How does a small protein hold on to a surface where oily side chains lie among long, positively charged ones? The oily groups favor burial, while the charges need water or a suitable partner. This site on a Pseudomonadota fructosamine-3-kinase poses that problem to an 85-residue helical minibinder.

The target sequence: MTVSELDHLGQLLGERPARLHTLSGGDIARSVRVERQDGSHVMAKFRRPGQVALTLEASMLDDLRAAGLPVPETLAVDDDALVLAWVDDGGRGFDDEVQRAAGRAIATMHAQPVGDEFGYRHDTVVGSIPQPNTFDHDWIAFFRDRRLLYMAGLADEAGELPSSFRHRIDKVAQRLGEWIDPAVQPSLVHGDLWGGNMLATAHGGACFIDPAIYRGDGEVDLALATLFGSVGPAFFKGYTEIRPLERRFMTTRRHLYQLYPLLMHVRLFGGSYLAPLDSTLGKLGV

The starting binder: SSGNYDLEDPEKLFDQMEEEVEEHVKKVGFLGFTEDDQDAFFRKVLKSIMDAVPSSLSDDAKTDVQNMSYMAHKLYTDRFIAANQ

Folding the sequences together gives this model.
Amino acid sequence: MTVSELDHLGQLLGERPARLHTLSGGDIARSVRVERQDGSHVMAKFRRPGQVALTLEASMLDDLRAAGLPVPETLAVDDDALVLAWVDDGGRGFDDEVQRAAGRAIATMHAQPVGDEFGYRHDTVVGSIPQPNTFDHDWIAFFRDRRLLYMAGLADEAGELPSSFRHRIDKVAQRLGEWIDPAVQPSLVHGDLWGGNMLATAHGGACFIDPAIYRGDGEVDLALATLFGSVGPAFFKGYTEIRPLERRFMTTRRHLYQLYPLLMHVRLFGGSYLAPLDSTLGKLGV
Amino acid sequence: SSGNYDLEDPEKLFDQMEEEVEEHVKKVGFLGFTEDDQDAFFRKVLKSIMDAVPSSLSDDAKTDVQNMSYMAHKLYTDRFIAANQ
């Protein structure tokens, strides 16, 4: 298998690499650091059996780059392999300068006009879980059906969602107009914006990976980013230099949008995520 | 986390920050409320808020209080500046 991967990269890059170093197993692809003959590095992903073609990720990265979001350069791609430029962090952490840059970059992407429909030309994936993106002009209907109730259904089918939680989620689904402004405009969103998918660069910027894009309310990216403590005040300083945020996002609406990733964690990891789901539902008055 | 925020109510935190900014500006005046003064004032108020949170609060929850405090400060500061142009 490793010999086959080296030969595959030789065809894509025009020169067989010197060696591969396994990074981590992803749900849809095996990730490796590739050492070229000249000692330079690139990142490669190899498609796992039965998973979506890696040309989907390349398409998403192209759309993110066109929207002004820093992403790794795509060096080569086919259905089964994706090669990305190596992001050198220079030993740099996710400090205030990097966080401010990340906030500005996300706000710049959210500010791009993308038309009047929510969704995307492809269904996407978060990890290995399908994310439906059939277009709709109505964000309340989109979020209710393609995010909230969709994921609640998956968690329930997995046997991980108690009926009392399902009833509370059904109440939220009936009341979405209490939290969501019907005038919200579509933004391109990263779709999986948490700390593991934001990289520091050596020059103090940020670079973003592993997207699950669609056109949605930009606040869904921010809601996930605040759920697990991934960003601090410097991120919000950078973001609000470009796009304003409402008081109601911070006090209430982000808790609504956090239900989707929390239900996904319940679906994937079970009962340990029921306590944070309970807390978030409580903040919504249910 | 489970239950409500340790600082009671997010709306109350926002209202308290708005009161803090208003009182500070009365003290230094509009011309004294420069970007540097705004940053220094926020750091001071944030320290006071964080000293008051339970030490048992998780790192994620502490970060959340910091983010809410920053946004409350930013929103009222922007509103005050706009009203005095």
């Amino acid at each position: 298998m490793t010999v086959s991967e080296l030969d595959h990269l030789g065809q894509l890059l025009g020169e067989r690499p010197a060696r591969l170093h396994t990074l981590s197993g992803g749900d849809i692809a095996r990730s490796v650091r590739v050492e070229r003959q000249d000692g330079s590095h690139v990142m490669a992903k190899f498609r796992r059996p039965g998973q979506v073609a890696l040309t989907l990720e390349a398409s998403m990265l192209d759309d993110l780059r066109a929207a002004g979001l820093p992403v790794p350069e795509t060096l080569a791609v086919d259905d089964d392999a994706l090669v990305l430029a190596w992001v050198d962090d220079g030993g740099r952490g996710f400090d205030d300068e990097v966080q401010r840059a990340a906030g500005r970059a996300i706000a710049t992407m959210h500010a791009q006009p993308v038309g009047d429909e929510f969704g995307y030309r492809h269904d996407t994936v978060v990890g290995s879980i399908p994310q439906p993106n059939t277009f709709d002009h109505d964000w309340i209907a989109f979020f209710r059906d393609r995010r909230l109730l969709y994921m609640a259904g998956l968690a329930d089918e997995a046997g991980e969602l108690p009926s009392s939680f399902r009833h509370r989620i059904d109440k939220v689904a009936q009341r979405l107009g209490e939290w969501i402004d019907p005038a919200v405009q579509p933004s391109l969103v990263h779709g999986d914006l948490w700390g593991g998918n934001m990289l520091a660069t050596a020059h103090g910027g940020a670079c973003f990976i592993d997207p699950a894009i669609y056109r949605g309310d930009g606040e869904v990216d921010l809601a996930l980013a605040t759920l697990f403590g991934s960003v601090g005040p410097a991120f919000f300083k950078g973001y609000t230099e470009i796009r304003p945020l409402e008081r109601r996002f911070m006090t209430t609406r982000r808790h609504l949008y956090q239900l989707y990733p929390l239900l996904m964690h319940v679906r994937l990891f079970g009962g340990s995520y029921l306590a944070p789901l309970d807390s978030t539902l409580g903040k919504l008055g249910v | 986390s489970s239950g409500n925020y340790d600082l009671e109510d997010p709306e109350k935190l926002f209202d308290q920050m708005e009161e803090e900014v208003e009182e500070h500006v009365k003290k230094v005046g509009f011309l004294g409320f420069t970007e540097d003064d705004q940053d220094a004032f926020f750091r001071k108020v944030l320290k006071s808020i964080m000293d008051a949170v339970p030490s048992s609060l998780s790192d994620d929850a502490k970060t959340d209080v910091q983010n809410m405090s920053y946004m409350a400060h930013k929103l009222y500061t922007d509103r005050f500046i706009a009203a005095n142009q």

The structures here are modeled, so read every effect on binding as a prediction rather than a measurement.

At the start, binder helix 1 places E11, D15 and E18 around target R247, with F14 alongside. Binder helix 3 lays Y70 and M71 against the patch around target F236 and pairs D64 with target R254. Each mutant is made from, and compared with, the best design so far, called the template.

What's the binding verdict on F14N/D64Q? Unfavorable: predicted binding is far weaker, and the template stays. In the template, binder F14 rests against target R247, M250 and T251, while binder D64 forms a salt bridge with target R254. The mutant has no reliable placement on the target. Asparagine gives up a broad nonpolar face and glutamine gives up a charge, so either loss could be responsible.

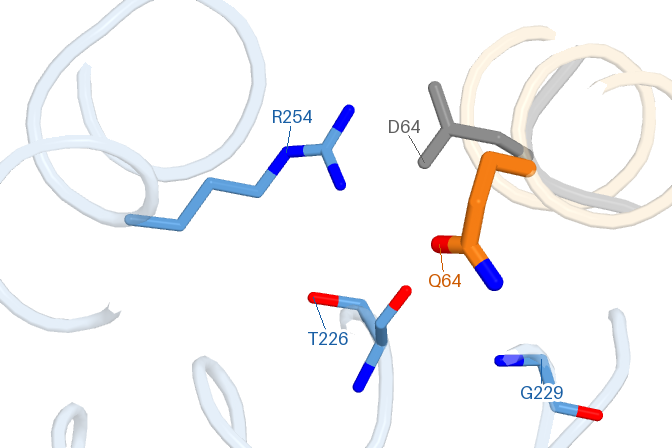
D64Q is overlaid on the template's pose near target T226, G229 and R254, with the old side chain gray, the new one orange and target residues blue. These views use one predicted model apiece and draw its polar contacts as dashes; the text counts only contacts that most of the models share.

After F14N/M71R, does binding to the target go down? Yes, it is predicted to fall steeply, and neither change is kept. Binder M71 normally nestles among target F236, T240, L245 and M250. Arginine would bring a charge into that largely nonpolar patch, and no convincing complex emerges. Since F14N is present again, however, the cost of the arginine alone is unknown.

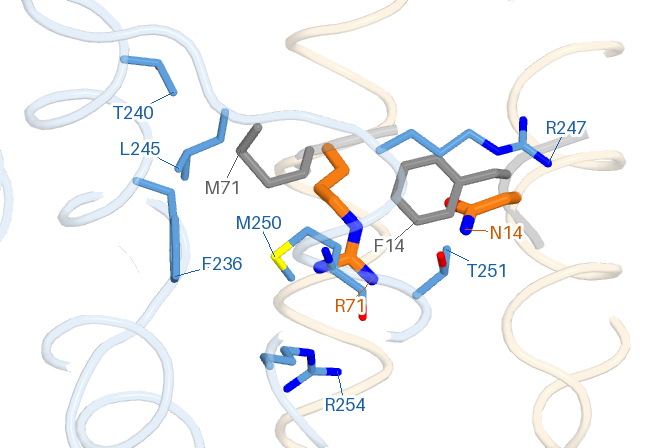
M71R and F14N are overlaid on the template's pose beside target F236, T240, L245, R247, M250, T251 and R254.

Is Y5T/M71L neutral as far as binding goes? No, it is predicted to be highly detrimental and is dropped. Binder Y5 lies in a loop without a lasting target contact, whereas M71 fills the nonpolar patch. The mutant's position is uncertain. Branched leucine may fit less well than flexible methionine, although losing the tyrosine ring could also disturb the binder itself.

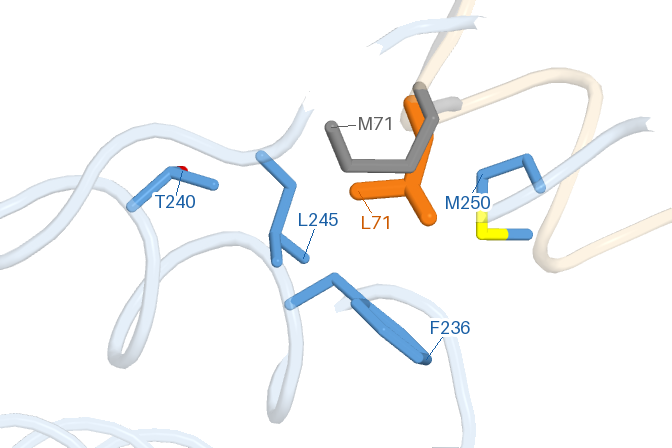
M71L is shown on the template's pose among target F236, T240, L245 and M250.

What happens to binding when the binder carries A40E/F41L/S48P? Predicted binding deteriorates sharply, so the template stands. None of these helix 2 residues consistently touches the target, yet the mutant has no dependable bound arrangement. Lost contacts cannot explain this. Proline lacks the backbone hydrogen that a helix uses for bonding, which makes S48P a plausible but unproven cause.

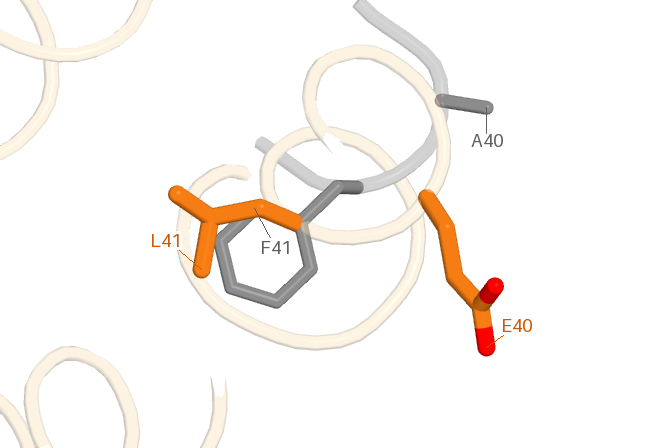
A40E and F41L are overlaid on the template's pose, with no target residue near enough to draw.

What's the verdict on E11R/D15E/E18R? Much weaker binding is predicted, and the set is discarded. The original helix 1 residues all form salt bridges with target R247, and binder E11 also hydrogen-bonds to that residue's backbone and to target T251. The mutant cannot be placed with confidence. D15E preserves its charge, but the new arginines face a positive target residue, probably turning attraction into repulsion.

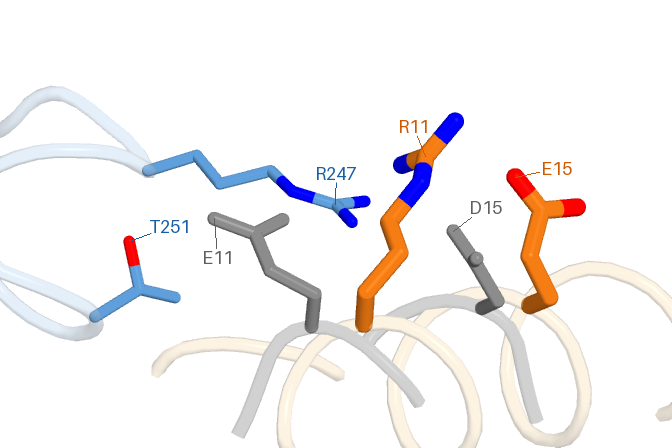
E11R and D15E are laid onto the template's pose next to target R247 and T251.

Does binding go down after G3S/Y70F? No, it stays about level in the prediction, and the template is unchanged. Binder loop position 3 makes no regular target contact in either form. On helix 3, phenylalanine lies against target P233, F236 and K237 just as tyrosine does, suggesting that the ring does the work and the hydroxyl adds little.

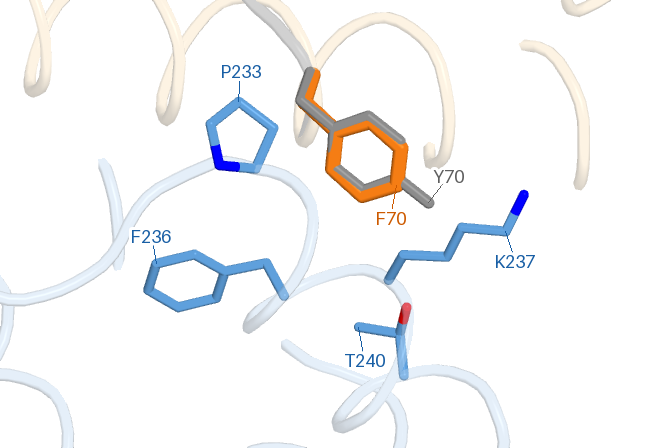
Y70F is shown with target P233, F236, K237 and T240.

Is M17L/V45I a neutral pair of changes? No, it is predicted to be beneficial, and this mutant becomes the template. Neither position, on helices 1 and 2 respectively, engages the target before or after. Elsewhere, binder F42 gains contact with target P233, while binder F14 loses contact with target M250. The swaps may adjust how the binder's helices fit together, though the contacts do not establish why that helps.

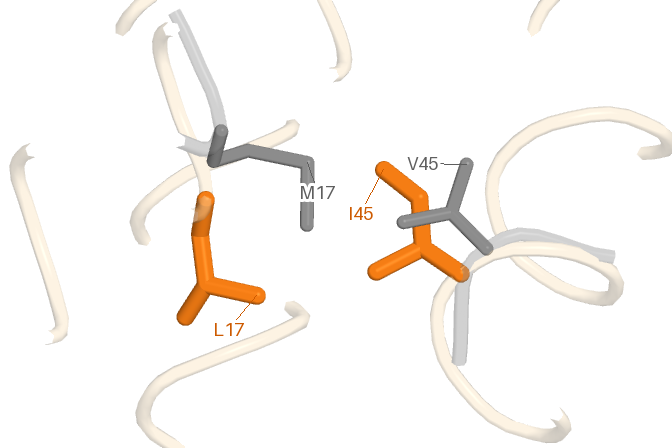
M17L and V45I are shown, with no target residue close enough to include.

What happens when the binder carries F41L/T63V? Modeled binding improves, and both changes are carried forward. On helix 3, valine keeps threonine's contact with target G229 while replacing a hydroxyl with a methyl, which may suit close packing against glycine. Binder position 41 still has no steady target contact, and its leucine is evidently tolerated in this setting.

Elsewhere, binder E35 gains salt bridges to target R100 and K237 but approaches the like-charged target E241. Binder E18 loses its bridge to target R247, and binder D60 its contact with target G229. Neither change can claim the net gain alone.

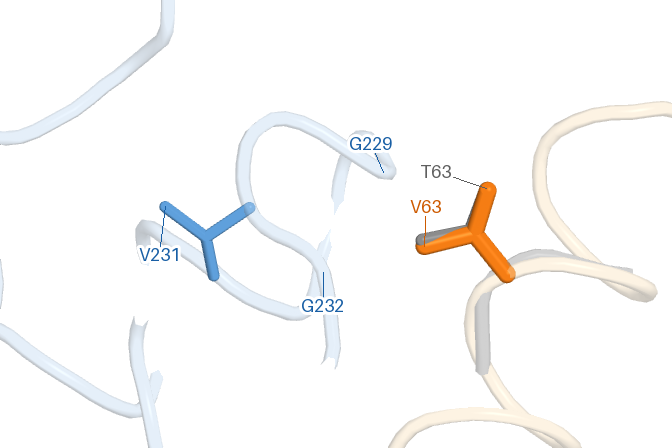
T63V is shown beside target G229, V231 and G232.

What's the binding verdict on M68Q/L75H? Strongly unfavorable in the prediction, so the template remains. On helix 3, binder M68 leans on target M250 and binder L75 on target R247, whose side chain has a nonpolar stem. Both replacements are more polar, and the mutant finds no trustworthy fit. Loss of hydrophobic packing at one or both positions is a reasonable inference.

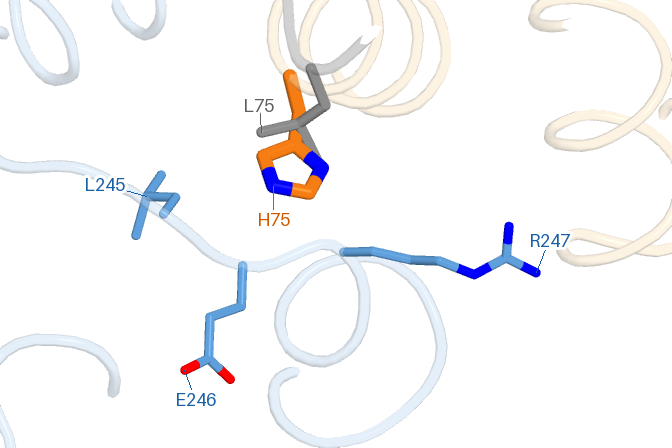
L75H is overlaid on the template's pose near target L245, E246 and R247.

After D60T/M71S/K74T, does binding drop? Yes, computed binding drops a long way, and these helix 3 changes are left behind. Binder T60 still meets target F228, and position 74 loses only a glancing touch with target T240. Binder S71, however, retains just target M250, giving up F236, T240 and L245. Small, polar serine probably leaves the patch unfilled, making it the leading suspect.

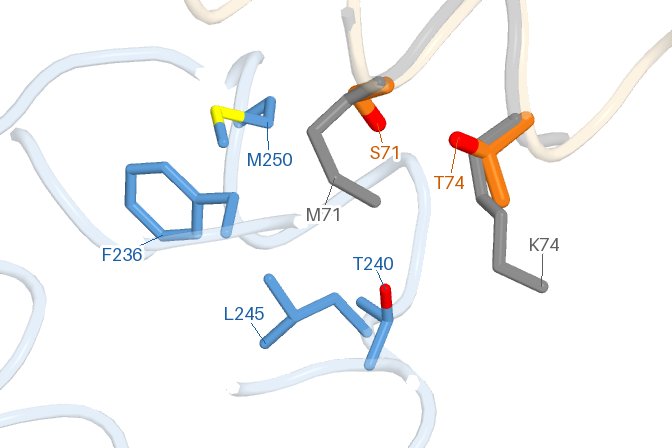
M71S and K74T are shown with target F236, T240, L245 and M250.

Is E11R/D39P neutral for binding? No, it is predicted to be severely detrimental and is not kept. In the template, binder E11 bonds with target R247 and T251, and binder D39, on helix 2, forms a salt bridge with target K237. The mutant has no clear docking position. Both changes remove an acid facing a positive residue; arginine may add repulsion, and proline may distort the helix.

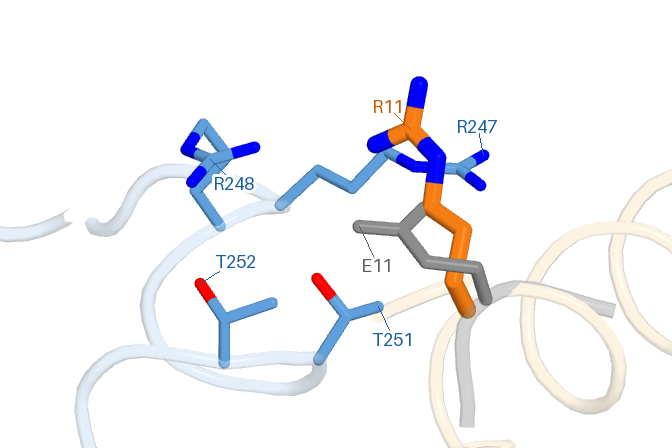
E11R is laid onto the template's pose beside target R247, R248, T251 and T252.

What becomes of binding with G29D/D37E/H73F? It is predicted to improve, and this mutant is the new template. The positions lie in a loop, helix 2 and helix 3 respectively, and none holds a target contact before or after. Binder E18 regains its salt bridge with target R247. An indirect effect on the binder's shape is possible, but the contacts do not reveal which change matters.

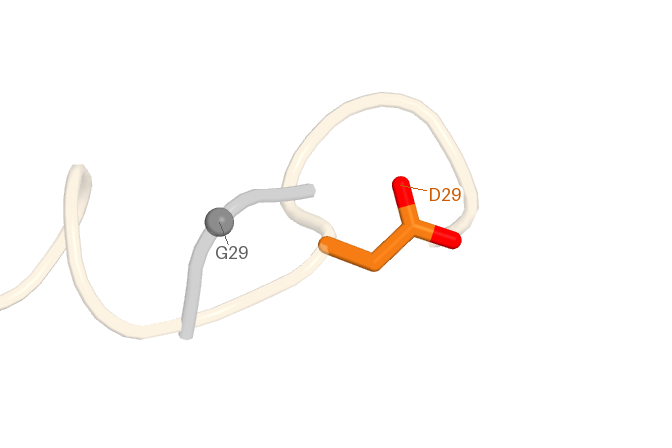
G29D is shown with the old binder laid onto the new pose and no target residue within drawing range.

What's the verdict on E8D/F14M/Y70F? Indifferent: no real change in binding is predicted, and the template stays. Binder loop residue 8 grazes target K283 either way, and binder F70 again preserves the ring's contacts. Binder M14 meets target R247, M250 and T251, as F14 does in the current template. Set beside the F14N mutants, this suggests that position 14 needs nonpolar bulk more than an aromatic ring.

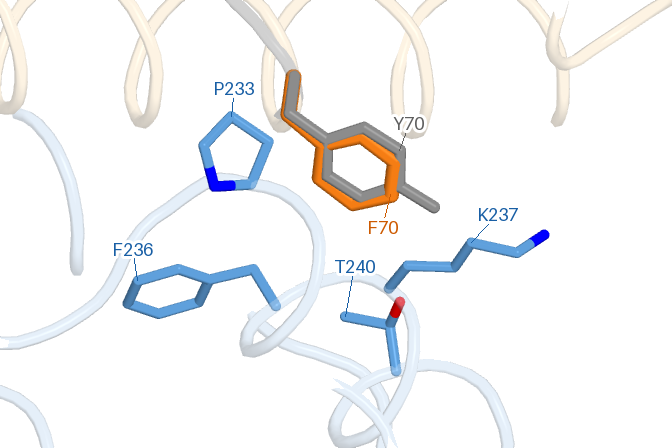
Y70F appears against target P233, F236, K237 and T240.

Does E11D/T34S lower binding? No, predicted binding stays roughly level, and the template is retained. Although shorter, binder D11 keeps the salt bridge and hydrogen bonds that glutamate makes at target R247 and T251. Binder loop position 34 stays out of steady contact, and binder E18 loses its bridge to target R247. Charge thus seems to matter more than length at position 11, while the E18 bridge looks dispensable.

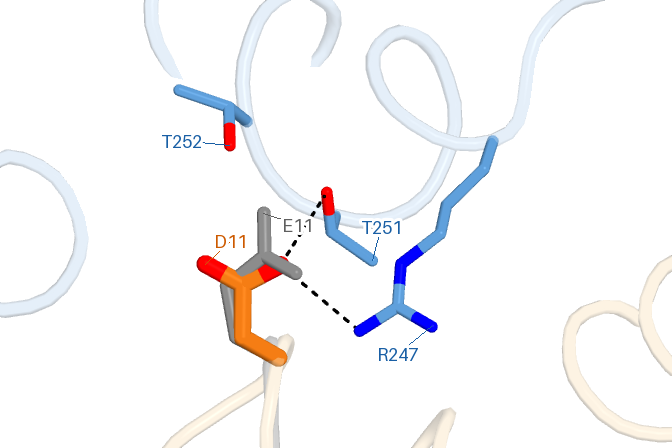
E11D is shown beside target R247, T251 and T252.

Is Y5F/F33Y/V53I neutral as far as binding goes? Yes, it is about neutral in the prediction, and the changes are not adopted. These binder loop positions form no persistent target contacts in either version. Each swap also preserves aromatic or aliphatic character, which probably explains the tolerance.

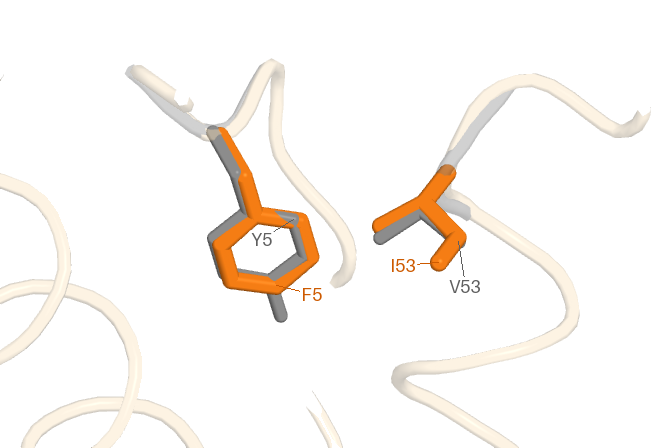
Y5F and V53I are shown, with no target residue near enough to appear.

The best design overall carries M17L/G29D/D37E/F41L/V45I/T63V/H73F. It is predicted to bind far better than the start, with a confidently modeled interface. Its sequence is: SSGNYDLEDPEKLFDQLEEEVEEHVKKVDFLGFTEDEQDALFRKILKSIMDAVPSSLSDDAKVDVQNMSYMAFKLYTDRFIAANQ

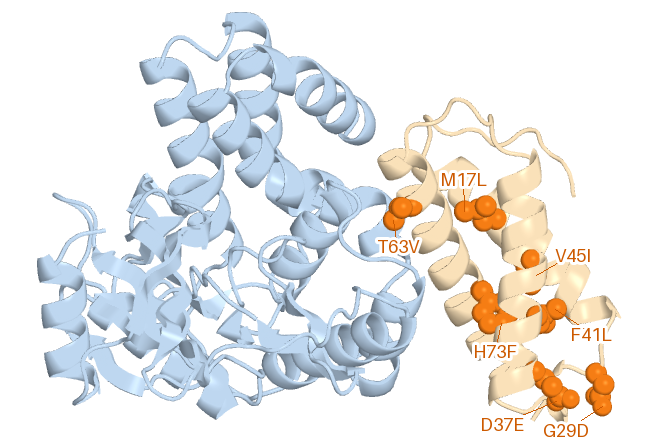
The whole final complex shows the target in pale blue and the binder in pale orange, with side chains that differ from the start as orange spheres.

So what does this target want from a binder? The predictions favor acids facing its positive residues: binder E11, D15 and, less critically, E18 at target R247, binder E35 and D39 at target K237, and binder D64 at target R254. Position 11 accepts either glutamate or aspartate.

Between these charges, they favor substantial nonpolar side chains on the binder: methionine at 71 for the patch around target F236, phenylalanine or methionine at 14, an aromatic ring at 70, and M68 and L75 alongside. Binder F42 and V63 extend the packing, while binder N67 hydrogen-bonds to the backbone of target V231. Positions away from the interface also deserve attention, since most retained changes lie there.

As far as combined changes allow us to judge, the predictions disfavor positive charges facing target R247, polar replacements in the nonpolar contacts and prolines within helix 2. Even leucine in place of binder M71 calls for caution.